# Fitting an antibody to the helices of a poplar cullin-like protein

A binder at this site had to cover greasy and aromatic side chains without stranding the lysines and glutamates among them, since burying a charge without a partner is costly. The target was Cullin-like protein 2 isoform X1 from Populus euphratica, possibly a single domain of it, and the binder was an antibody Fv.

Target sequence: MIVMINREREGEQIDQALVKSILAINAENGVGSLKQHKQNLEEAILKDTAAFYSEKASYWMQKKSYNEYMLVVSQCLTHEKDTVSTYLQAKNQKKLLEQVVEQELLNAHANELERKKQVDEFPLADHKQVS

Starting design: VH: QVQLQQPGAELVMPGASVKLSCKASGYTSPLIYNHWVKQRPGEGLEWIGEILPLIDDINDNQKFKGKATLTVDKSSSTAYMQLSSLTSEDSAVYYCARSPLLSSFGGTLLYWGQGTSVTVSS VL: DIQMTQSPSSLSASLGGKVTITCKASQDSRKYYAWYQHKPGKGPRLLIHYLNTLAPGIPSRFSGSGSGRDYSFSISNLEPVDIATYYCLQDYPDPTFGAGTKLELK

This is the structural model for those sequences.
């Protein structure tokens, strides 16, 4: 299930109905340990989301300009809101999903992003020519 | 569904310039990188650079600065690479390639043209 | 500048056999490695990305592995269609290809 969600984040088409059914499997039966298993699955998705975007941030920070990176962040947030968020049942888990993505892509890199913004907005002519 | 069309061959004189084209058909998007790759006869592949049309952002391999100039005509969905001051070392097959903005790790060159063979004759 | 040292430069193998091609990176590019197949008159084709993930539509007889700076690519159950040149790639931060391995069937 988590592997499917991550492949979808990378642009692969997946069986979304299967993902939703796995996460919904105990809603009709939901008492005791089954309810705890569903909460554990949603918490595992959030933990994996943090790991996924932490790795992506490391990769993209080295490859992309400020404007490219901010475009990527916008696309990732849209994808999580419109797609992965729909796999989660609890409203607080949907909110945490968005916060995790923002933390890993933006807040964790605030100082480096400010430095990249300065380079893009006010480039020196000689640094474009590789000094 | 992305198909990249390149001319088959170009014959050019030393010291001249040539402008290579790469036309995408089917889906076109400003959220897709356009790359160029060089292969000299009997040699391997060498990445030249990339351009992201939405923001006209270019990332060049340092080796090709001053040699290759990357542009895109968004209205025709055509990427261009101009090679200047041609020498025999520029005789090669030149491929265009594309990758999505959110491409998978370590697989940025996803869609490829069949290449243009450039021959610099004396 | 990151360099990719690919070995061997050429190899011959029997139909139905297995081959392994290696690349060594001059720096650790983590898991940001790919393998490409290139046939004359065609553009390269992505086989493996992110060290060991099969590209869409690529059969499981292709595989990748590695750690640190040492990477391997294997083809099992070799078929006549596998006659090609194979390239490793790292792209952290910018793409660098290996020199290639020309595969021939005996």
């Amino acid at each position: 299930m988590i592997v499917m969600i991550n492949r979808e984040r990378e642009g692969e088409q997946i069986d979304q109905a299967l993902v939703k059914s796995i996460l919904a499997i105990n809603a009709e039966n939901g008492v005791g340990s089954l309810k705890q298993h569903k909460q554990n699955l949603e918490e595992a998705i959030l933990k994996d989301t943090a790991a996924f975007y932490s790795e992506k941030a490391s990769y993209w920070m080295q490859k992309k300009s400020y404007n490219e990176y901010m475009l990527v962040v916008s696309q990732c947030l849209t994808h999580e809101k419109d797609t992965v968020s729909t796999y989660l049942q609890a409203k607080n888990q949907k909110k945490l999903l968005e916060q995790v993505v923002e933390q890993e892509l933006l807040n964790a890199h605030a100082n480096e992003l400010e430095r990249k913004k300065q380079v893009d907005e006010f480039p020196l002519a000689d640094h474009k020519q590789v000094s | 569904q992305v198909q990249l069309q390149q001319p088959g061959a170009e014959l050019v004189m030393p010291g001249a310039s040539v402008k290579l084209s790469c036309k995408a058909s089917g889906y076109t998007s400003p959220l897709i990188y356009n790359h160029w790759v060089k292969q000299r006869p009997g040699e391997g592949l060498e990445w030249i650079g990339e351009i992201l049309p939405l923001i006209d952002d270019i990332n060049d391999n340092q080796k090709f600065k001053g040699k290759a100039t990357l542009t895109v005509d968004k209205s025709s969905s055509t990427a261009y690479m101009q090679l200047s001051s041609l020498t025999s070392e520029d005789s090669a097959v030149y491929y265009c390639a594309r990758s999505p903005l959110l491409s998978s790790f370590g697989g940025t060159l996803l869609y490829w043209g069949q290449g243009t063979s450039v021959t610099v004759s004396s | 500048d990151i360099q990719m040292t690919q070995s061997p430069s050429s190899l011959s193998a029997s139909l139905g056999g297995k081959v392994t091609i290696t690349c060594k990176a001059s720096q650790d590019s983590r898991k940001y490695y790919a393998w490409y197949q290139h046939k004359p008159g065609k553009g390269p084709r992505l086989l493996i990305h992110y060290l060991n993930t099969l590209a869409p539509g690529i059969p499981s007889r292709f595989s990748g592995s590695g750690s640190g700076r040492d990477y391997s690519f294997s083809i099992s159950n070799l078929e006549p269609v596998d006659i090609a040149t194979y390239y490793c790639l790292q792209d952290y931060p910018d793409p660098t290809f290996g020199a290639g391995t020309k595969l021939e069937l005996k």

All structures and binding changes here came from a computational model judging predicted interfaces, and none was measured. H: and L: mark the binder's heavy and light chains, each numbered sequentially, and unprefixed residues belong to the target.

## 1. H:I55L/L:T53R

H:I55, in CDR-H2, rested against N67 and E68, while L:T53, in CDR-L2, made no lasting contact. The predicted consequence of the two swaps was strengthened binding, and this became the working design.

The leucine also reached L71, and the arginine formed a salt bridge with E10, despite lying against the like-charged R7. H:S104 lost its hydrogen bond to E10. Either the extra hydrophobic contact or the charge pair could explain the gain.

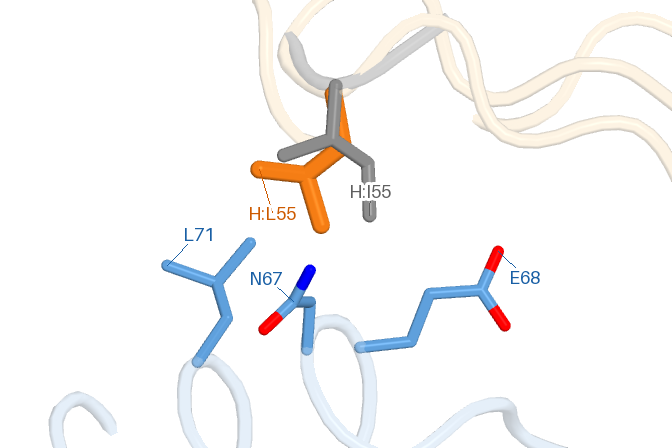
H:I55L near N67, E68 and L71, with the old side chain gray, the new one orange and target residues blue. Only one of the repeated predictions is pictured each time, with dashes for its possible hydrogen bonds; some don't hold up in repeat predictions, and the text doesn't count them.

## 2. L:D91M

L:D91, in CDR-L3, hydrogen-bonded to Y59 and held K63 through both its backbone and a salt bridge. The methionine variant's predicted binding was far weaker than the working design's.

The model could not place it reliably. Methionine has no charge to offer the lysine and is a poor hydrogen-bond partner, so the swap probably removed a polar anchor.

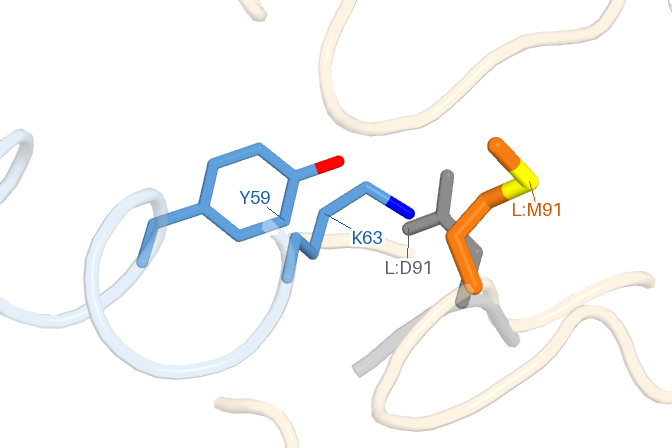
L:D91M beside Y59 and K63, with the variant laid onto the earlier design's pose.

## 3. H:D57R

H:D57, in CDR-H2, hydrogen-bonded to S65 but pressed against E68, acid against acid. In terms of predicted binding, arginine was an improvement, and it was carried forward.

It lay along S65 and formed a salt bridge with E68. Relieving the repulsion probably outweighed the lost hydrogen bond.

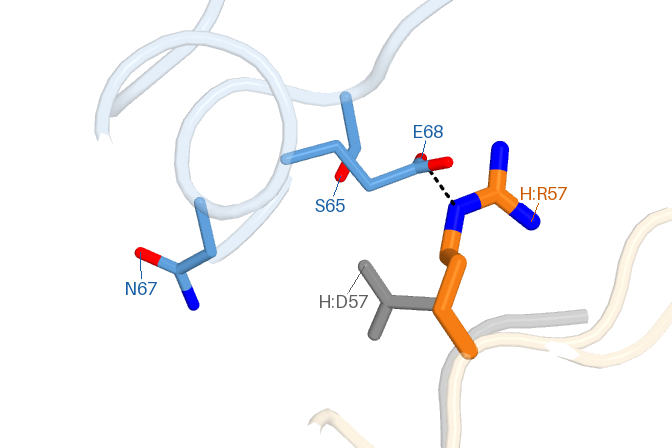
H:D57R with S65, N67 and E68.

## 4. H:S104F/L:D91L

H:S104, in CDR-H3, only grazed Y59, while L:D91 bonded to Y59 and paired with K63. With both swaps in place, the modelled target was engaged far worse than by the working design.

The phenylalanine met K56, and the leucine offered only a backbone hydrogen bond to K63. Given variant 2, losing the carboxylate was the likelier cause, though the phenylalanine was never tested alone.

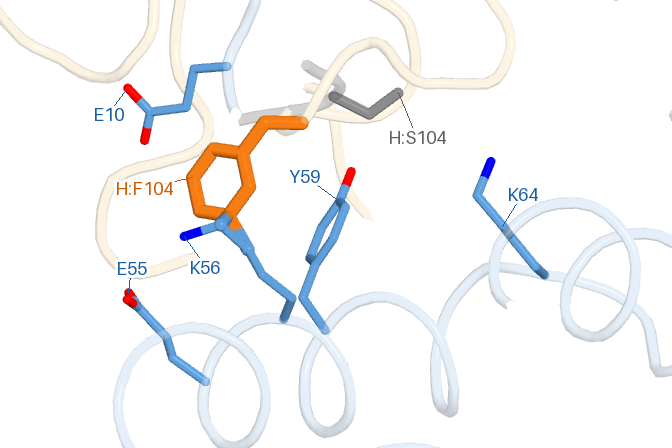
H:S104F among E10, E55, K56, Y59 and K64.

## 5. H:R57H

H:R57 lay against S65 and formed its salt bridge with E68. Histidine was predicted to be favorable for binding and replaced it in the working design.

The ring sat against E68 and hydrogen-bonded to it. A full positive charge therefore seemed unnecessary. Both arginine and histidine can donate to a carboxylate where aspartate repelled it, but the contacts did not explain histidine's advantage.

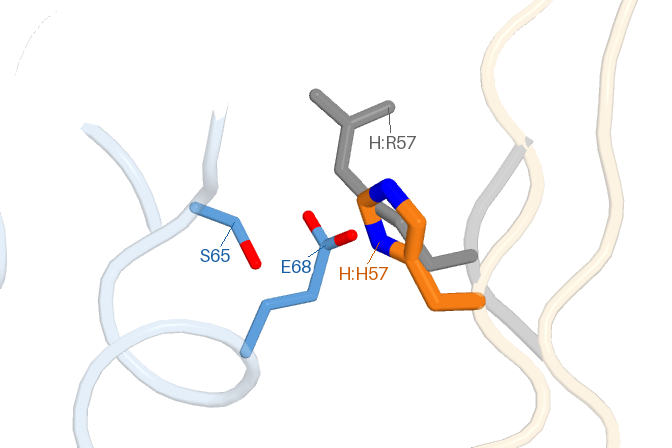
H:R57H beside S65 and E68.

## 6. H:L102F/L:D91Y

H:L102, in CDR-H3, nestled against W60, V72 and C76, and L:D91 still held Y59 and K63. If these swaps were made, the model suggested, binding would be severely compromised.

No dependable pose emerged. Phenylalanine may have crowded the leucine's niche, but removing the aspartate had been enough for a large predicted loss before, so its own effect remained unknown.

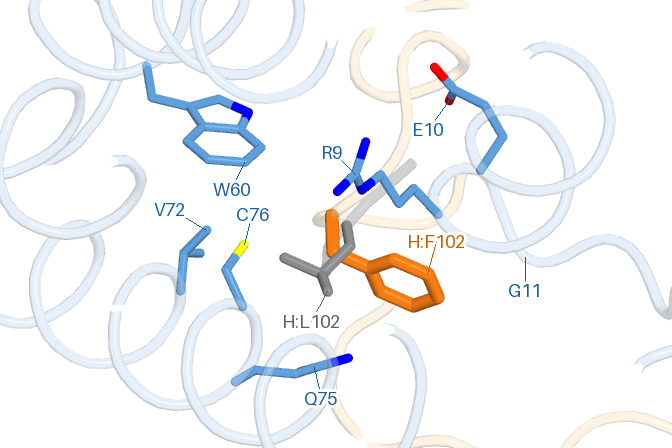
H:L102F with W60, V72, Q75, C76 and the stretch from R9 to G11.

## 7. L:P93G

L:P93, in CDR-L3, touched K63 and hydrogen-bonded to it through the backbone. The predicted consequence of glycine was essentially preserved binding, and the working design kept proline.

The backbone bond survived while nearby contacts with S58, Y59 and Q62 reshuffled. The main chain seemed to matter more here than the ring.

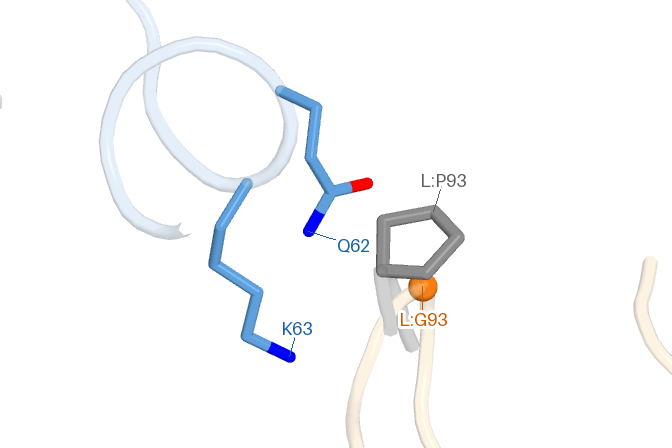
L:P93G beside Q62 and K63.

## 8. L:Y32F

L:Y32, in CDR-L1, leaned on Y59. The phenylalanine variant's computed binding was weaker than the working design's.

The pose shifted. The new ring touched Y59, Q62 and K63, but L:D91 lost its hydrogen bond to Y59, and L:Y92 lost its hold on S58 and Y59. The tyrosine hydroxyl, which had bonded to E55 in the starting design, may have helped keep the light chain in register.

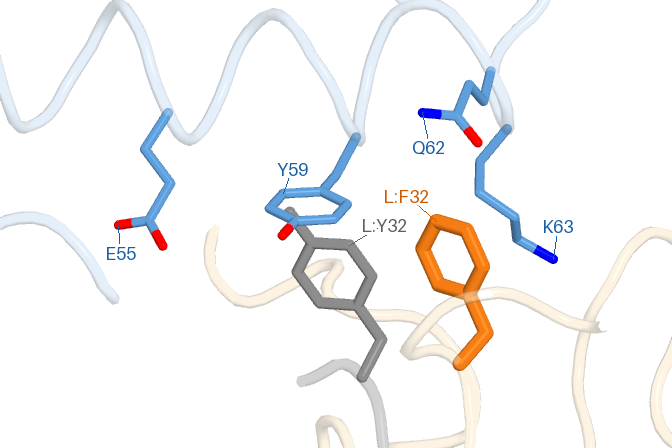
L:Y32F among E55, Y59, Q62 and K63.

## 9. H:G106P

H:G106, in CDR-H3, made a backbone hydrogen bond to Y59. For predicted binding, proline was a long step backward.

It touched K63, but the bond to Y59 vanished and neighboring H:F105 came away from E55 and K56. Proline lacks an amide hydrogen and restricts the backbone, so the loop probably needed a shape that glycine allowed.

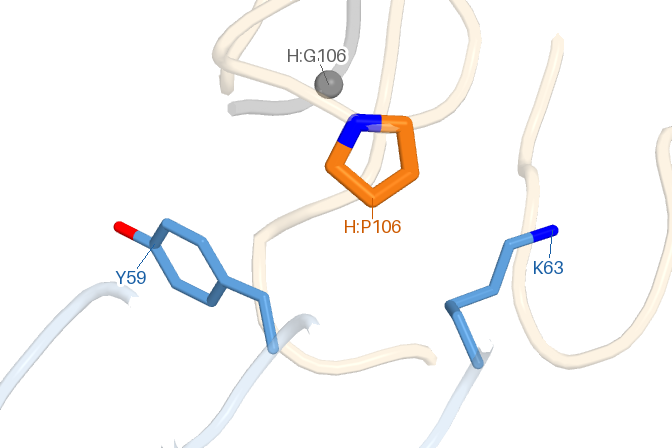
H:G106P beside Y59 and K63.

## 10. H:L102A

This swap returned to the leucine lying against W60, V72 and C76. With alanine in place, the target was predicted to be engaged worse than by the working design.

The methyl group only brushed W60, V72 and Q75, and H:L31 lost touch with Q75. The likely cost was an underfilled hydrophobic niche.

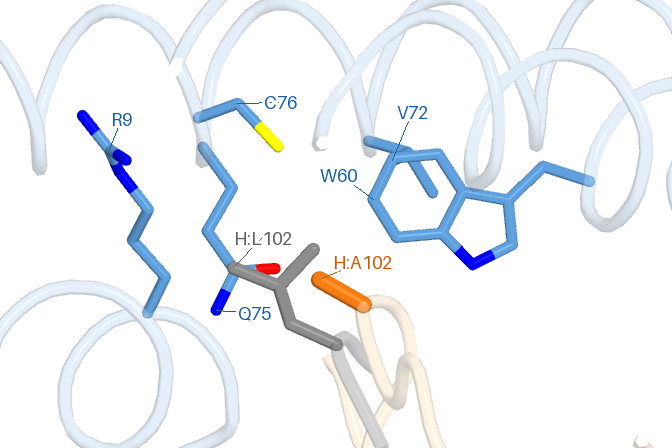
H:L102A with R9, W60, V72, Q75 and C76.

## 11. H:L102P

The same leucine, with its W60, V72 and C76 contacts, next became proline. The model found this strongly unfavorable for binding.

Proline made no persistent contact, and H:F105 left E55 and Y59. New light-chain bonds to E55 did not compensate. Beyond vacating the niche, as alanine largely had, proline probably distorted the loop.

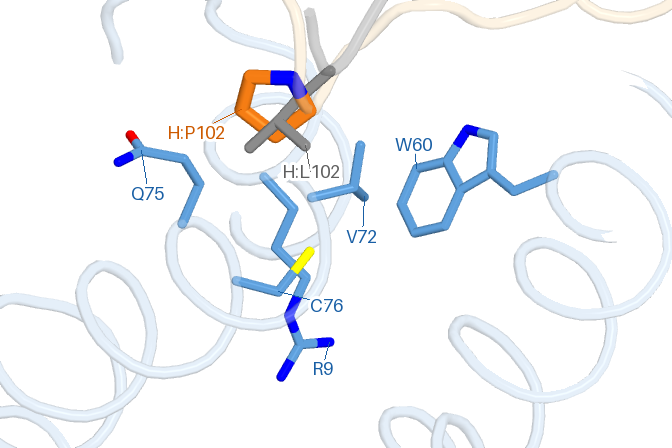
H:L102P with R9, W60, V72, Q75 and C76.

## 12. H:F105L/H:G107D

In CDR-H3, H:F105 spread across E55, K56 and Y59, while H:G107 had no regular target partner. If both swaps were made, binding would probably be improved, by the model's estimate, and the pair entered the working design.

The leucine lay against E10, and the aspartate found no steady partner. H:S103 and H:S104 gained backbone hydrogen bonds to W60 and K56, respectively, while H:G106 lost its bond to Y59. The gain may have come from the loop reseating, and neither swap could be credited alone.

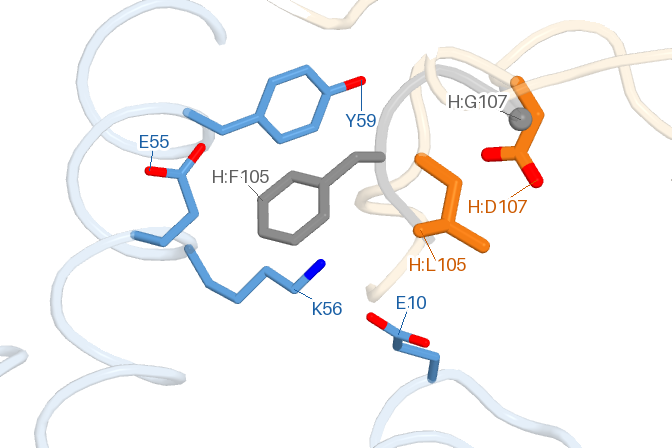
H:F105L/H:G107D with E10, E55, K56 and Y59.

## 13. H:L52V/L:Y92F

H:L52, in CDR-H2, just skimmed E68, and L:Y92, in CDR-L3, sat against Y59 and Q62. The predicted consequence of these swaps was greatly weakened binding.

Valine met E68, and the phenylalanine traded Y59 for K63. H:H57 stopped resting on E68, H:L102 left W60, and H:S104 lost its backbone bond to K56. The disturbance seemed to spread across the interface, and either swap could have started it.

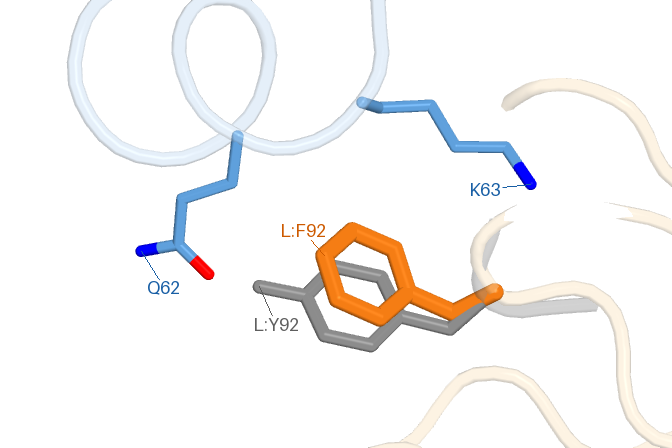
L:Y92F beside Q62 and K63, with the old binder laid onto the new pose.

## 14. H:L31F/H:S104A

H:L31, in CDR-H1, touched L71 and Q75. H:S104 now lay against K56, Y59 and W60, bonding to K56 through both backbone and side chain. This variant's predicted binding was weaker than the working design's.

Phenylalanine kept the leucine's partners. Alanine retained K56 and the backbone bond but lost the rest, and H:S103 released W60. That pointed toward the missing hydroxyl, without excluding an effect of the larger ring.

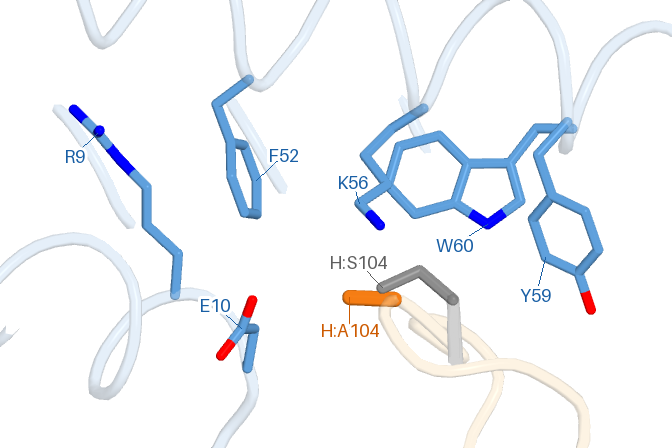
H:S104A among R9, E10, F52, K56, Y59 and W60.

## 15. H:G106Q/L:Y92F

H:G106 now made only glancing contact with Y59, and L:Y92 rested on Y59 and Q62. In terms of predicted binding, the pair was a large step backward.

Glutamine scarcely reached E10 and K56, and phenylalanine kept the tyrosine's partners, but CDR-H3 lost its backbone bonds to K56, W60 and K64. The loop may again have needed glycine, although L:Y92F had also accompanied the large drop in variant 13.

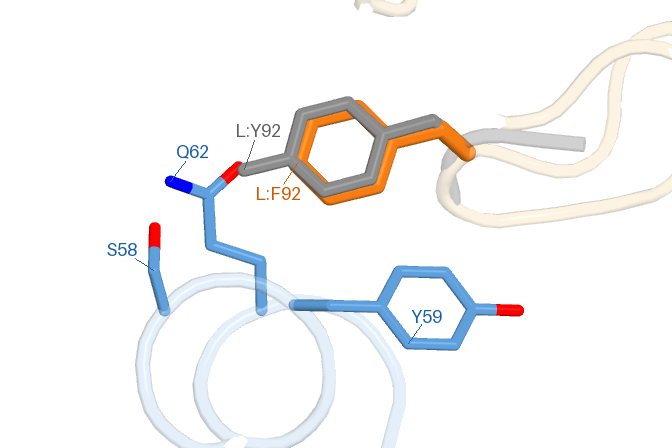
L:Y92F beside S58, Y59 and Q62.

## What the target wants

The best design was variant 12, carrying H:I55L/H:D57H/H:F105L/H:G107D/L:T53R. Its interface was confidently modelled, and its predicted binding was far better than the starting design's.

Final design: VH: QVQLQQPGAELVMPGASVKLSCKASGYTSPLIYNHWVKQRPGEGLEWIGEILPLLDHINDNQKFKGKATLTVDKSSSTAYMQLSSLTSEDSAVYYCARSPLLSSLGDTLLYWGQGTSVTVSS VL: DIQMTQSPSSLSASLGGKVTITCKASQDSRKYYAWYQHKPGKGPRLLIHYLNRLAPGIPSRFSGSGSGRDYSFSISNLEPVDIATYYCLQDYPDPTFGAGTKLELK

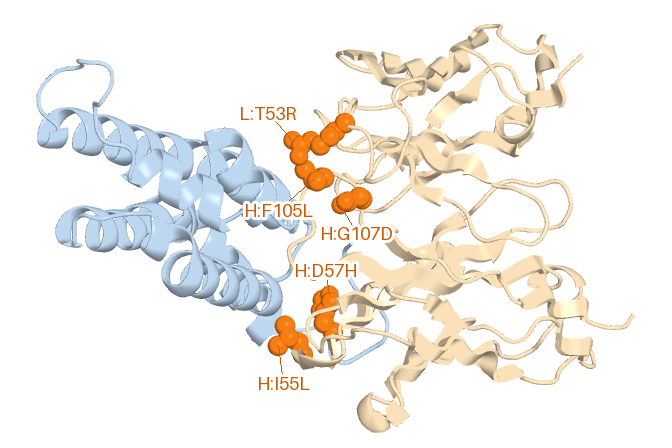
The whole final complex, with the target pale blue, the binder pale orange and side chains that differ from the start as orange spheres.

The predictions favored an aspartate at L:91 for Y59 and K63, a leucine at H:102 against W60 and V72, and a hydrogen-bond donor, preferably histidine, at H:57 facing E68. They also favored tyrosine at L:32 and glycine at H:106, while L:93 tolerated glycine in place of proline.

Paired swaps gave less certain support to leucine at H:55 near L71, arginine at L:53 near E10, serine at H:104 against K56, tyrosine at L:92, and leucine at H:105 together with aspartate at H:107. The changes to avoid, on these predictions, were an acid at H:57, a hydrophobic residue at L:91, a smaller side chain at H:102, and proline at H:102 or H:106.